# Mutating a nanobody against an Hpt domain-containing protein

The target is an Hpt domain-containing protein from Lentisphaerota.

Target sequence: MVGIFPFDRDIWGAEKEGVAMKAEIRQYIVEELELDDEETIVMLLDSYTESLNKNLELLRESLQAGNITEAVGVAHAMKGASANIGAQPFFEVCRAIELVLKSGDVATGKKLLGDLLAMHEAFLREAL

Starting nanobody, numbered sequentially rather than by an antibody scheme: QVQLQESGGGLVQAGGSLRLSCAVSGSIFDLAIMDWYRQAPGKQRELVASLVAGFLTIYADSVKGRFTITRDNAKNTVYLQMNSLKPEDTAVYYCHALGDDPDNPDAALEYWGQGTQVTVSS

Predicted structure:
């Protein structure tokens, strides 16, 4: 992935409440994917949002059922989708969930899912 | 290869403060999770604080409000600021991290430091 925006993980982490993630995704789509058509940008954001909604439900259900192999797969898919659209904070948390579940730390994985759900709720409230 | 090295432990009176450092000898961005664990004599090692994805924090109930985990990317270092120290905080403190295993996608790479002693006297 060449030309990733100067999205500083450390700065983002400290300022996530004050930084609109949809705006950063838009910037990624325009600058890195070289797509500046508003209809295309909205379509990609909507598609990502729908994927995020579905996969969060699957992840929660998989963890509640003790289906760790499924949960790892869902977290992995969410990680990839987030990387492809430049949703760096979602990418990082999904990566962390995938890793703790692979290491057998289900309790931490569930805690991080709670954090991811809160991030998702905030994301949904952001303006397109 | 990633290596973790702790420093900053020592002897301190109850109510005092210490800051532990964990220097990373590889890219800190390769590590998705960085933690502090501690082990008191005769007890199992326990999680004290975790920094996930560089911004999400987890604390053991016994240290909430007193300890703070932070990361300095420019210095490739994770810190544990320990305030209002109590004798029950006496332990060896270990830095720990998880990263991706590029050679084995079904596993995570786990790294441990050698530990630093913290002793809190009354």
């Amino acid at each position: 992935m060449v030309g990733i925006f100067p999205f500083d993980r450390d700065i983002w982490g400290a300022e996530k409440e004050g930084v609109a993630m949809k705006a950063e995704i838009r910037q990624y789509i325009v600058e890195e994917l070289e797509l500046d058509d508003e209809e295309t940008i909205v379509m990609l954001l909507d598609s990502y949002t729908e994927s995020l909604n579905k996969n969060l439900e699957l992840l929660r259900e998989s963890l509640q059922a003790g289906n760790i192999t499924e949960a790892v797969g869902v977290a992995h898919a969410m990680k990839g989708a987030s990387a492809n659209i430049g949703a760096q904070p979602f990418f990082e948390v999904c990566r962390a969930i995938e890793l703790v579940l692979k290491s057998g730390d289900v309790a931490t994985g569930k805690k991080l899912l709670g954090d991811l759900l809160a991030m998702h709720e905030a994301f949904l409230r952001e303006a397109l | 290869q990633v290596q973790l090295q702790e420093s900053g432990g020592g002897l301190v009176q109850a109510g005092g403060s210490l800051r532990l450092s964990c220097a990373v000898s590889g890219s800190i961005f390769d590590l998705a999770i960085m933690d502090w664990y501690r082990q008191a004599p005769g007890k199992q090692r326990e999680l004290v604080a975790s920094l996930v994805a560089g911004f999400l924090t987890i604390y053991a109930d016994s240290v909430k409000g007193r300890f703070t985990i932070t990361r300095d990317n420019a210095k490739n270092t994770v810190y544990l600021q320990m305030n209002s120290l109590k004798p029950e905080d006496t332990a060896v403190y270990y830095c720990h991290a998880l990263g991706d295993d590029p050679d084995n996608p079904d596993a995570a790479l786990e790294y441990w430091g050698q530990g630093t002693q913290v002793t809190v006297s009354s």

All structures and binding outcomes here are predictions from modelled complexes, not measurements.

## L98->Y and D106->Y

Are L98->Y and D106->Y, both in the binder's CDR3, predicted to strengthen or weaken binding?

Neither; predicted binding stays about the same. The binder cannot be placed reliably with or without the tyrosines, so there are no contacts to interpret. The starting sequence remains the working design.

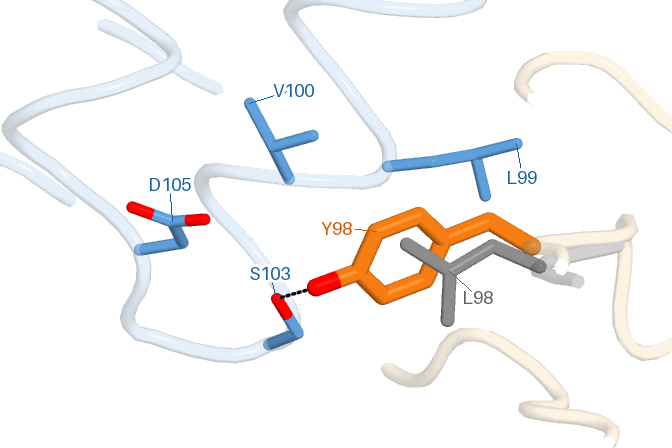
L98->Y near target L99, V100, S103 and D105, with the old side chain gray, the new one orange and target residues blue. In every panel, a dashed line is a polar contact in that particular model; the description keeps to bonds found in a majority of the models.

## F29->S

What is the best estimate for F29->S in CDR1: does it strengthen, weaken or preserve binding?

It strengthens binding, by this estimate. The binder now has a credible pose, with S29 just brushing target R95. So slight a contact hardly explains the gain, and removing the bulky phenylalanine may matter more. The mutation enters the working design.

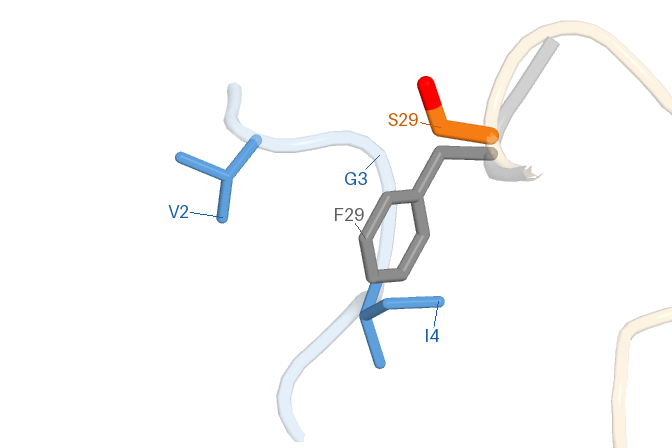
F29->S with target V2, G3 and I4, the old binder laid onto the new pose.

## L56->I and I58->R

If only variants that improve binding are worth keeping, does the CDR2 pair L56->I and I58->R qualify?

It qualifies; predicted binding goes up. Binder I56 rests on target V93 and D115, as the leucine does. Where I58 lies against target K111 and L112, R58 keeps the K111 contact, hydrogen-bonds to its backbone and forms a salt bridge with target D115.

As the pose shifts, binder S29 gains a backbone hydrogen bond to target R95, and binder A53 meets target V93. The new charge pair is a plausible cause, though neither mutation is tested alone. Both are carried forward.

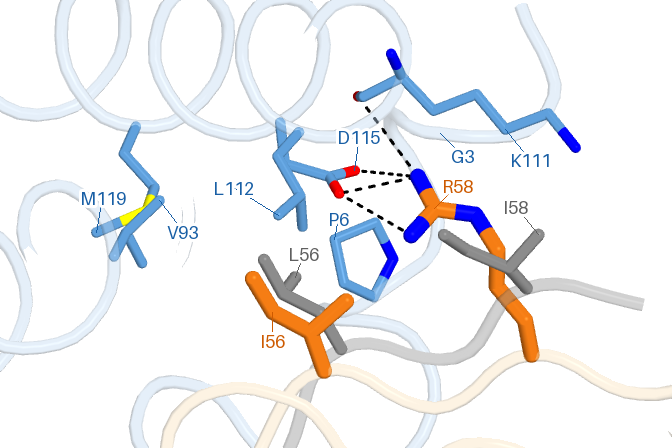
L56->I and I58->R with target V93, K111, L112 and D115.

## F55->E and D100->E

Is F55->E in CDR2, together with D100->E in CDR3, a favourable change?

No, it is predicted to be unfavourable, and the working design stands. Binder F55 sits among hydrophobic target residues W12, P89, V93 and M119; glutamate trades them for a salt bridge with target K16. Binder position 100 switches its salt bridge from target R95 to K79 and nears the like-charged target E98. The pose shifts, costing binder A53 and L98 contacts too. Either mutation could be responsible.

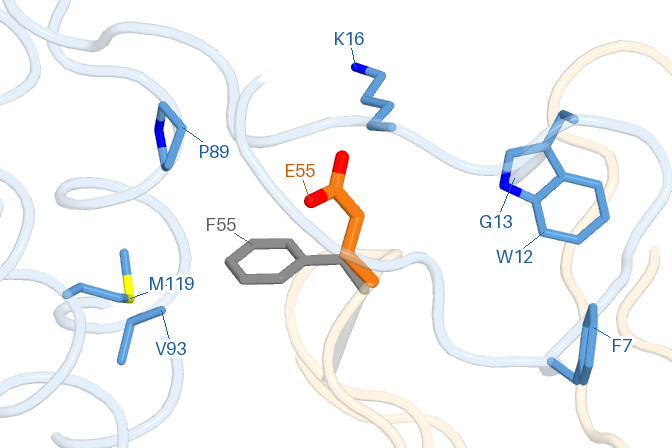
F55->E with target W12, K16, P89, V93 and M119.

## A32->E and I56->M

How do A32->E in CDR1 and I56->M in CDR2 alter recognition of the target?

Predicted recognition worsens sharply, and neither is kept. In the working design, A32 fits against target R95 and A96, and I56 against target V93 and D115. The variant has no dependable pose. Glutamate may be too large for the alanine's space, but its effect cannot be separated from the methionine's.

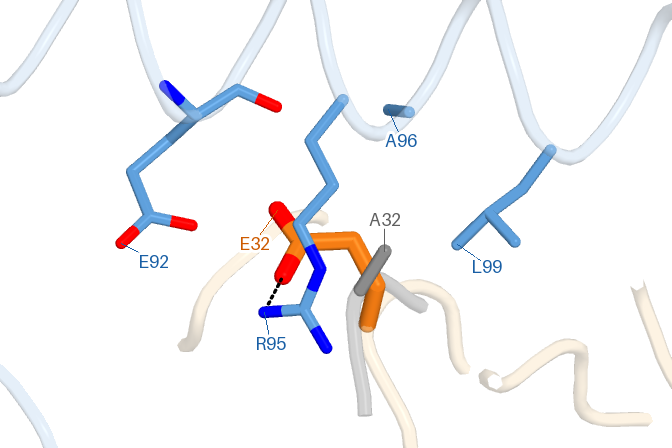
A32->E with target E92, R95, A96 and L99.

## D100->E

Would D100->E alone make a stronger or a weaker candidate?

Neither; it seems equivalent in the prediction, so D100 stays. The longer side chain still touches target L99 but pairs with target K79 instead of R95, close to the negative charge of target E98. Since this exchange is neutral, the earlier loss with F55->E probably comes from giving up the aromatic ring.

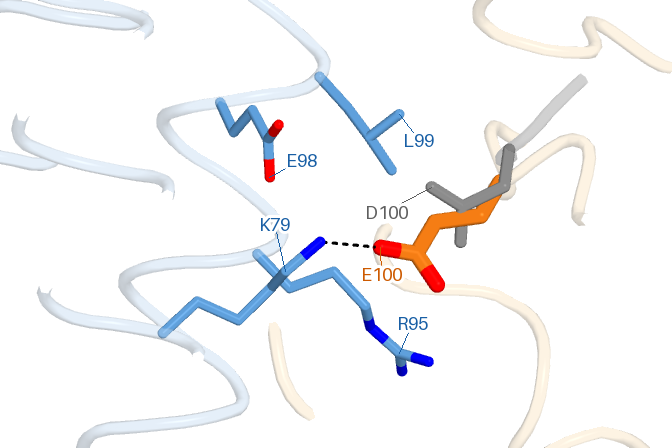
D100->E with target K79, R95, E98 and L99.

## I33->L and T57->W

Are I33->L in CDR1 and T57->W in CDR2 predicted to strengthen or weaken binding?

They are predicted to weaken it, and both are dropped. Binder position 33 grazes target V100 and T108 instead of A96 and V100. Binder T57 skims target P6, whereas tryptophan brushes M1, G3, F5, F7 and D8 without settling on any. The shifted pose parts binder F55 from target W12 and binder L98 from target L99, apparently trading firm contacts for loose ones.

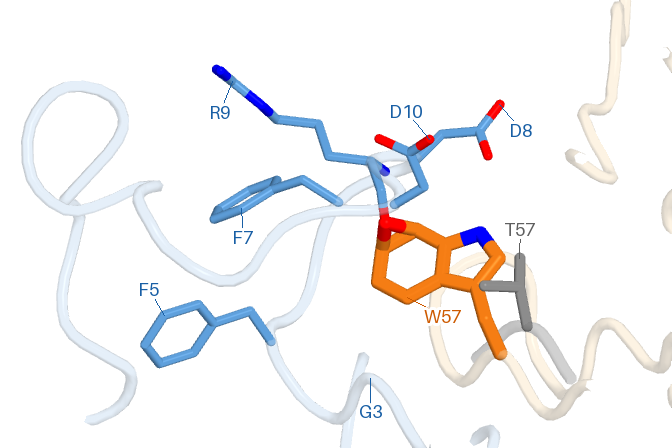
T57->W with target G3, F5, F7 and D8.

## L31->V

By the best estimate, does L31->V in CDR1 strengthen, weaken or preserve binding?

It preserves binding, by this estimate. A light touch on target R95 becomes a hydrogen bond from the binder's backbone, while binder F55 loses target W12. The two effects may cancel, and the working design keeps L31.

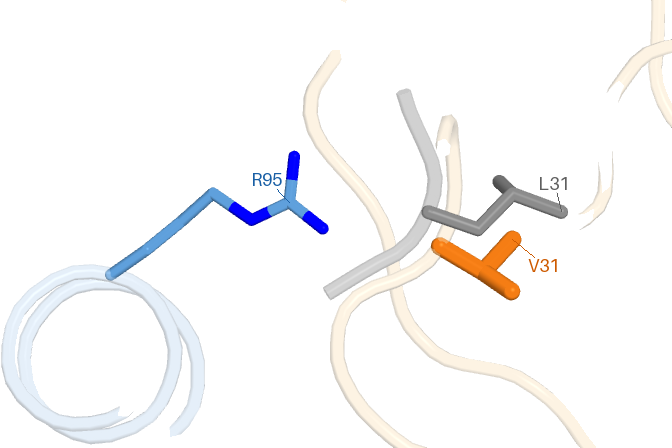
L31->V with target R95.

## D100->W and A108->L

Does the CDR3 pair D100->W and A108->L qualify as an improvement?

It doesn't; predicted binding goes down, and both are set aside. Tryptophan lies across target R95, A96 and L99 but cannot form the aspartate's salt bridge with R95. Binder position 108 moves from target L99 to A96, and the binder adopts a different pose. Added hydrophobic bulk seems a poor substitute for the charge pair.

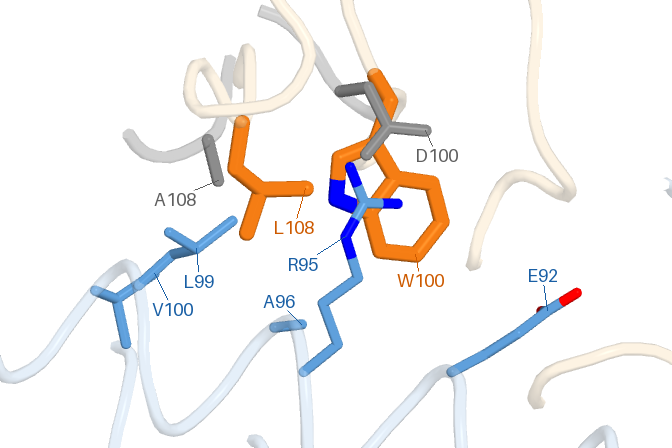
D100->W and A108->L with target R95, A96 and L99, the old binder laid onto the new pose.

## T57->H and R58->A

Is the CDR2 combination of T57->H and R58->A favourable for binding?

No, the prediction is unfavourable, and neither is retained. Binder position 57 remains peripheral, brushing target F7 and W12 instead of P6. In a shifted pose, A58 touches target F7 but lacks the arginine's bonds to target K111 and D115. That loss probably outweighs a new contact between binder F55 and target E17.

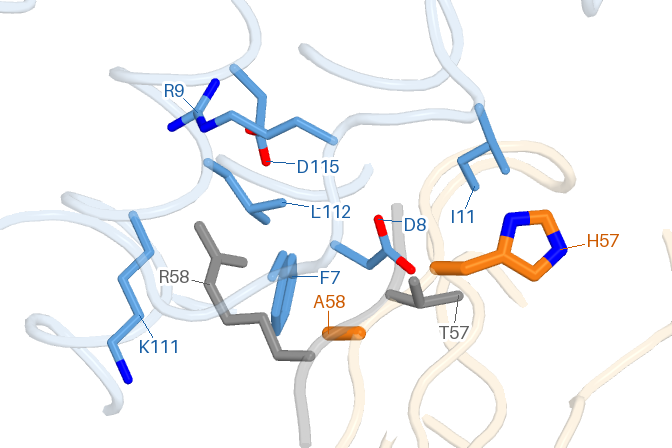
T57->H and R58->A with target F7, K111, L112 and D115.

## S29->A, R58->N and A108->L

How does recognition change with S29->A, R58->N and A108->L, one in each CDR?

Modelled recognition becomes far worse, so the working design is unchanged. Binder A29 keeps the backbone hydrogen bond to target R95. Binder N58 hydrogen-bonds to target K111 but, being neutral, forms no salt bridge with target D115.

Binder L108 reaches target S103 as well as L99, and binder D100 leans on target R95, while the shift in pose takes binder L98 off target L99 and V100. The lost salt bridge and the displaced L98 may both contribute.

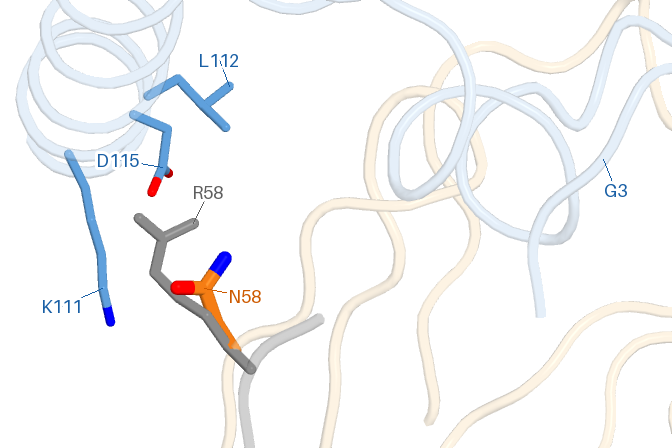
R58->N with target K111, L112 and D115.

## S29->E and D100->L

Would S29->E in CDR1 with D100->L in CDR3 give a stronger or a weaker candidate?

Much weaker, the prediction suggests, and it is discarded. Both original residues hold target R95, S29 through its backbone and D100 through its charge, and the variant cannot be placed with confidence. Leucine rules out the salt bridge, while a larger residue at 29 may disturb CDR1.

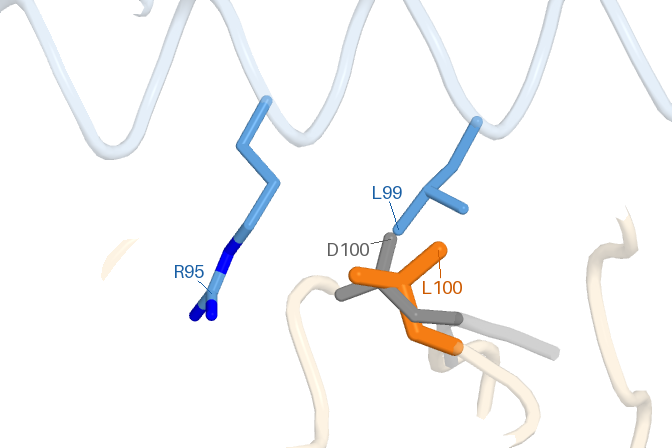
D100->L with target R95 and L99.

## F55->L and A108->L

Are F55->L in CDR2 and A108->L in CDR3 expected to strengthen or weaken binding?

They are expected to weaken it greatly, and neither is kept. No reliable pose remains. Leucine may be unable to cover target W12, P89, V93 and M119 as the flat ring does. However, every variant with A108->L has fared poorly, so crowding beside target L99 is also possible.

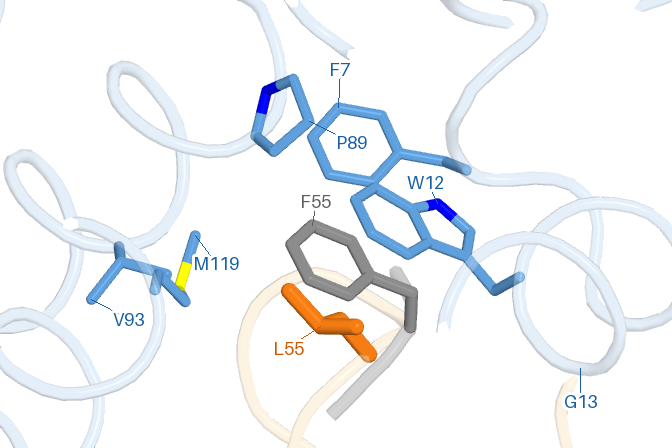
F55->L with target W12, P89, V93 and M119.

## S29->I, A53->T and T57->I

What is the best estimate for S29->I in CDR1 combined with A53->T and T57->I in CDR2?

Binding weakens, by this estimate, and all three are dropped. Binder position 29 loses its hydrogen bond to target R95, position 53 keeps target E92 but loses V93, and position 57 grazes target F5 instead of P6. The pose shifts, and binder A32 leaves target A96. Branched side chains may fit poorly where small ones allow a close approach.

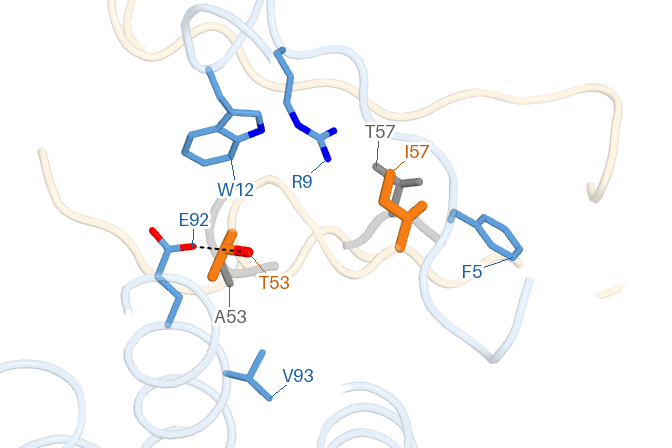
A53->T and T57->I with target F5, E92 and V93.

## D30->S and L109->A

Do D30->S in CDR1 and L109->A in CDR3 earn a place in the working design?

They do; computed binding goes up, and both are carried forward. The contacts do not explain why. Binder position 30 only skims target R95 before and after, and position 109 has no lasting contact in either form. The shifted pose even loses the hydrogen bond from binder R58 to the backbone of target K111.

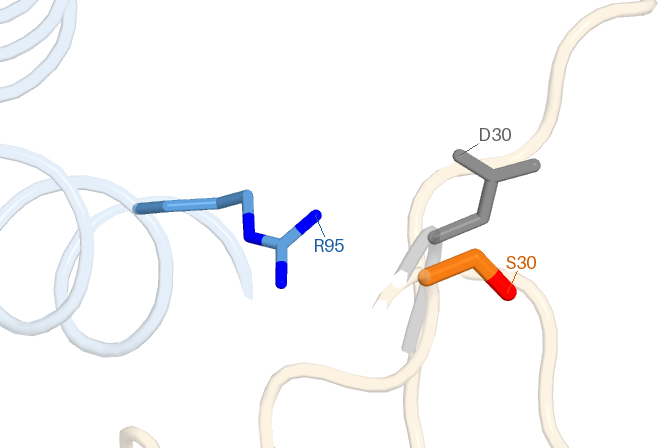
D30->S with target R95.

## I28->T, L31->V and D100->E

Are I28->T and L31->V in CDR1, with D100->E in CDR3, favourable for binding?

Yes, they are predicted to be favourable, and all join the working design. Binder position 28, previously out of steady contact, now brushes target F7. Binder V31 rests on target F7 and turns a light touch on target R95 into a backbone hydrogen bond. This time E100 keeps the R95 salt bridge and adds contact with target L99. As the pose shifts, binder I33 meets target A96 and binder A32 leaves R95.

L31->V and D100->E are each neutral on the earlier working design, so the gain may come from T28, from the combination or from the changed background.

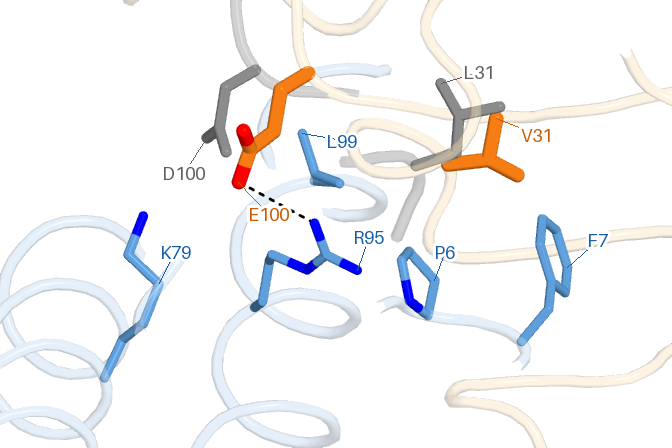
L31->V and D100->E with target F7, K79, R95 and L99.

## A32->N and E100->D

How do A32->N in CDR1 and the CDR3 reversal E100->D alter recognition?

Predicted recognition worsens, and neither is adopted. Where alanine touches only target A96, asparagine also reaches target R95 and L99 and hydrogen-bonds to target E92 and the A96 backbone. Binder L98 gains target S103. Yet D100, though still paired with R95, loses L99, and binder V31 loses its hydrogen bond to R95. The new polar bonds may not repay these losses and the cost of shedding water.

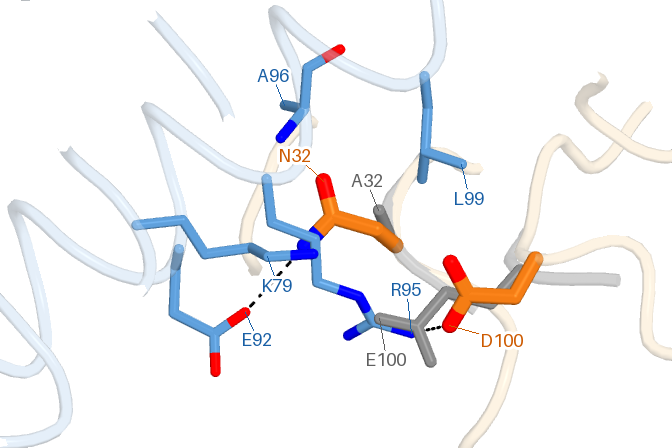
A32->N and E100->D with target E92, R95, A96 and L99.

## E100->Q and P105->E

Would the CDR3 mutations E100->Q and P105->E make a stronger or a weaker candidate?

Far weaker, according to the prediction, and both are rejected. Glutamine keeps contact with target L99 but lacks the charge for a salt bridge with target R95. Binder position 105 retains its backbone hydrogen bond to target K102, although the pose shifts. The missing salt bridge is a likely cause, and removing proline may also loosen the loop.

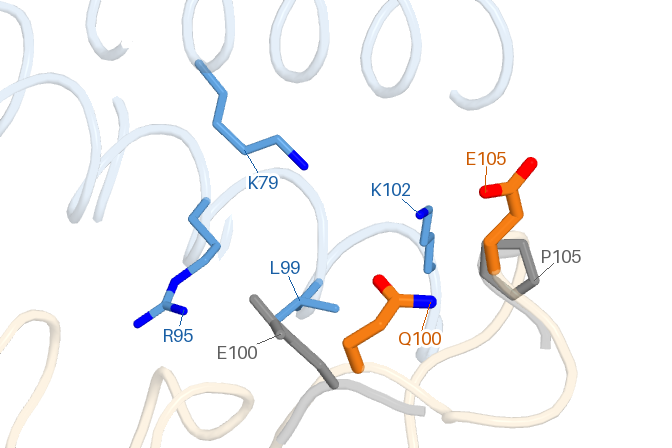
E100->Q and P105->E with target R95, L99 and K102.

## The final design and what the target wants

The best design carries I28->T, F29->S, D30->S, L31->V, L56->I, I58->R, D100->E and L109->A. It is predicted to bind far better than the start, with a confidently modelled interface.

Final sequence: QVQLQESGGGLVQAGGSLRLSCAVSGSTSSVAIMDWYRQAPGKQRELVASLVAGFITRYADSVKGRFTITRDNAKNTVYLQMNSLKPEDTAVYYCHALGEDPDNPDAAAEYWGQGTQVTVSS

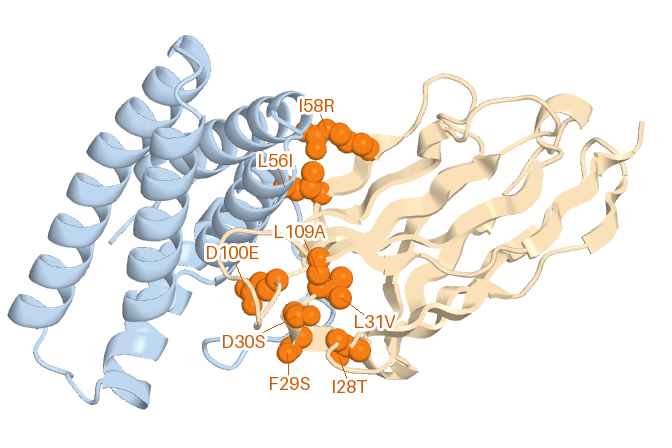
The final complex, with the target pale blue, the binder pale orange and side chains that differ from the start as orange spheres.

The predictions favor a binder that combines hydrophobic contact with paired charges on this mostly helical site. In CDR2, they favor an aromatic F55 against target W12, G13, P89, V93 and M119, and a positive R58 that pairs with target D115 and bonds to the K111 backbone. Binder V52, A53 and I56 add nonpolar contact nearby.

In CDR3, they favor an acidic residue at 100 to meet target R95, with binder L98 and a small A108 against target L99, and binder P105 beside target K102. In CDR1, compact residues appear to let the backbone at 29 and 31 bond to target R95, while binder A32 and I33 rest on target A96.

The predictions argue against replacing the ring at binder position 55, removing the charge at 58 or 100, or enlarging 29, 32, 53 or 108. Most of these warnings rest on combined mutations, so each remains an inference about the single position.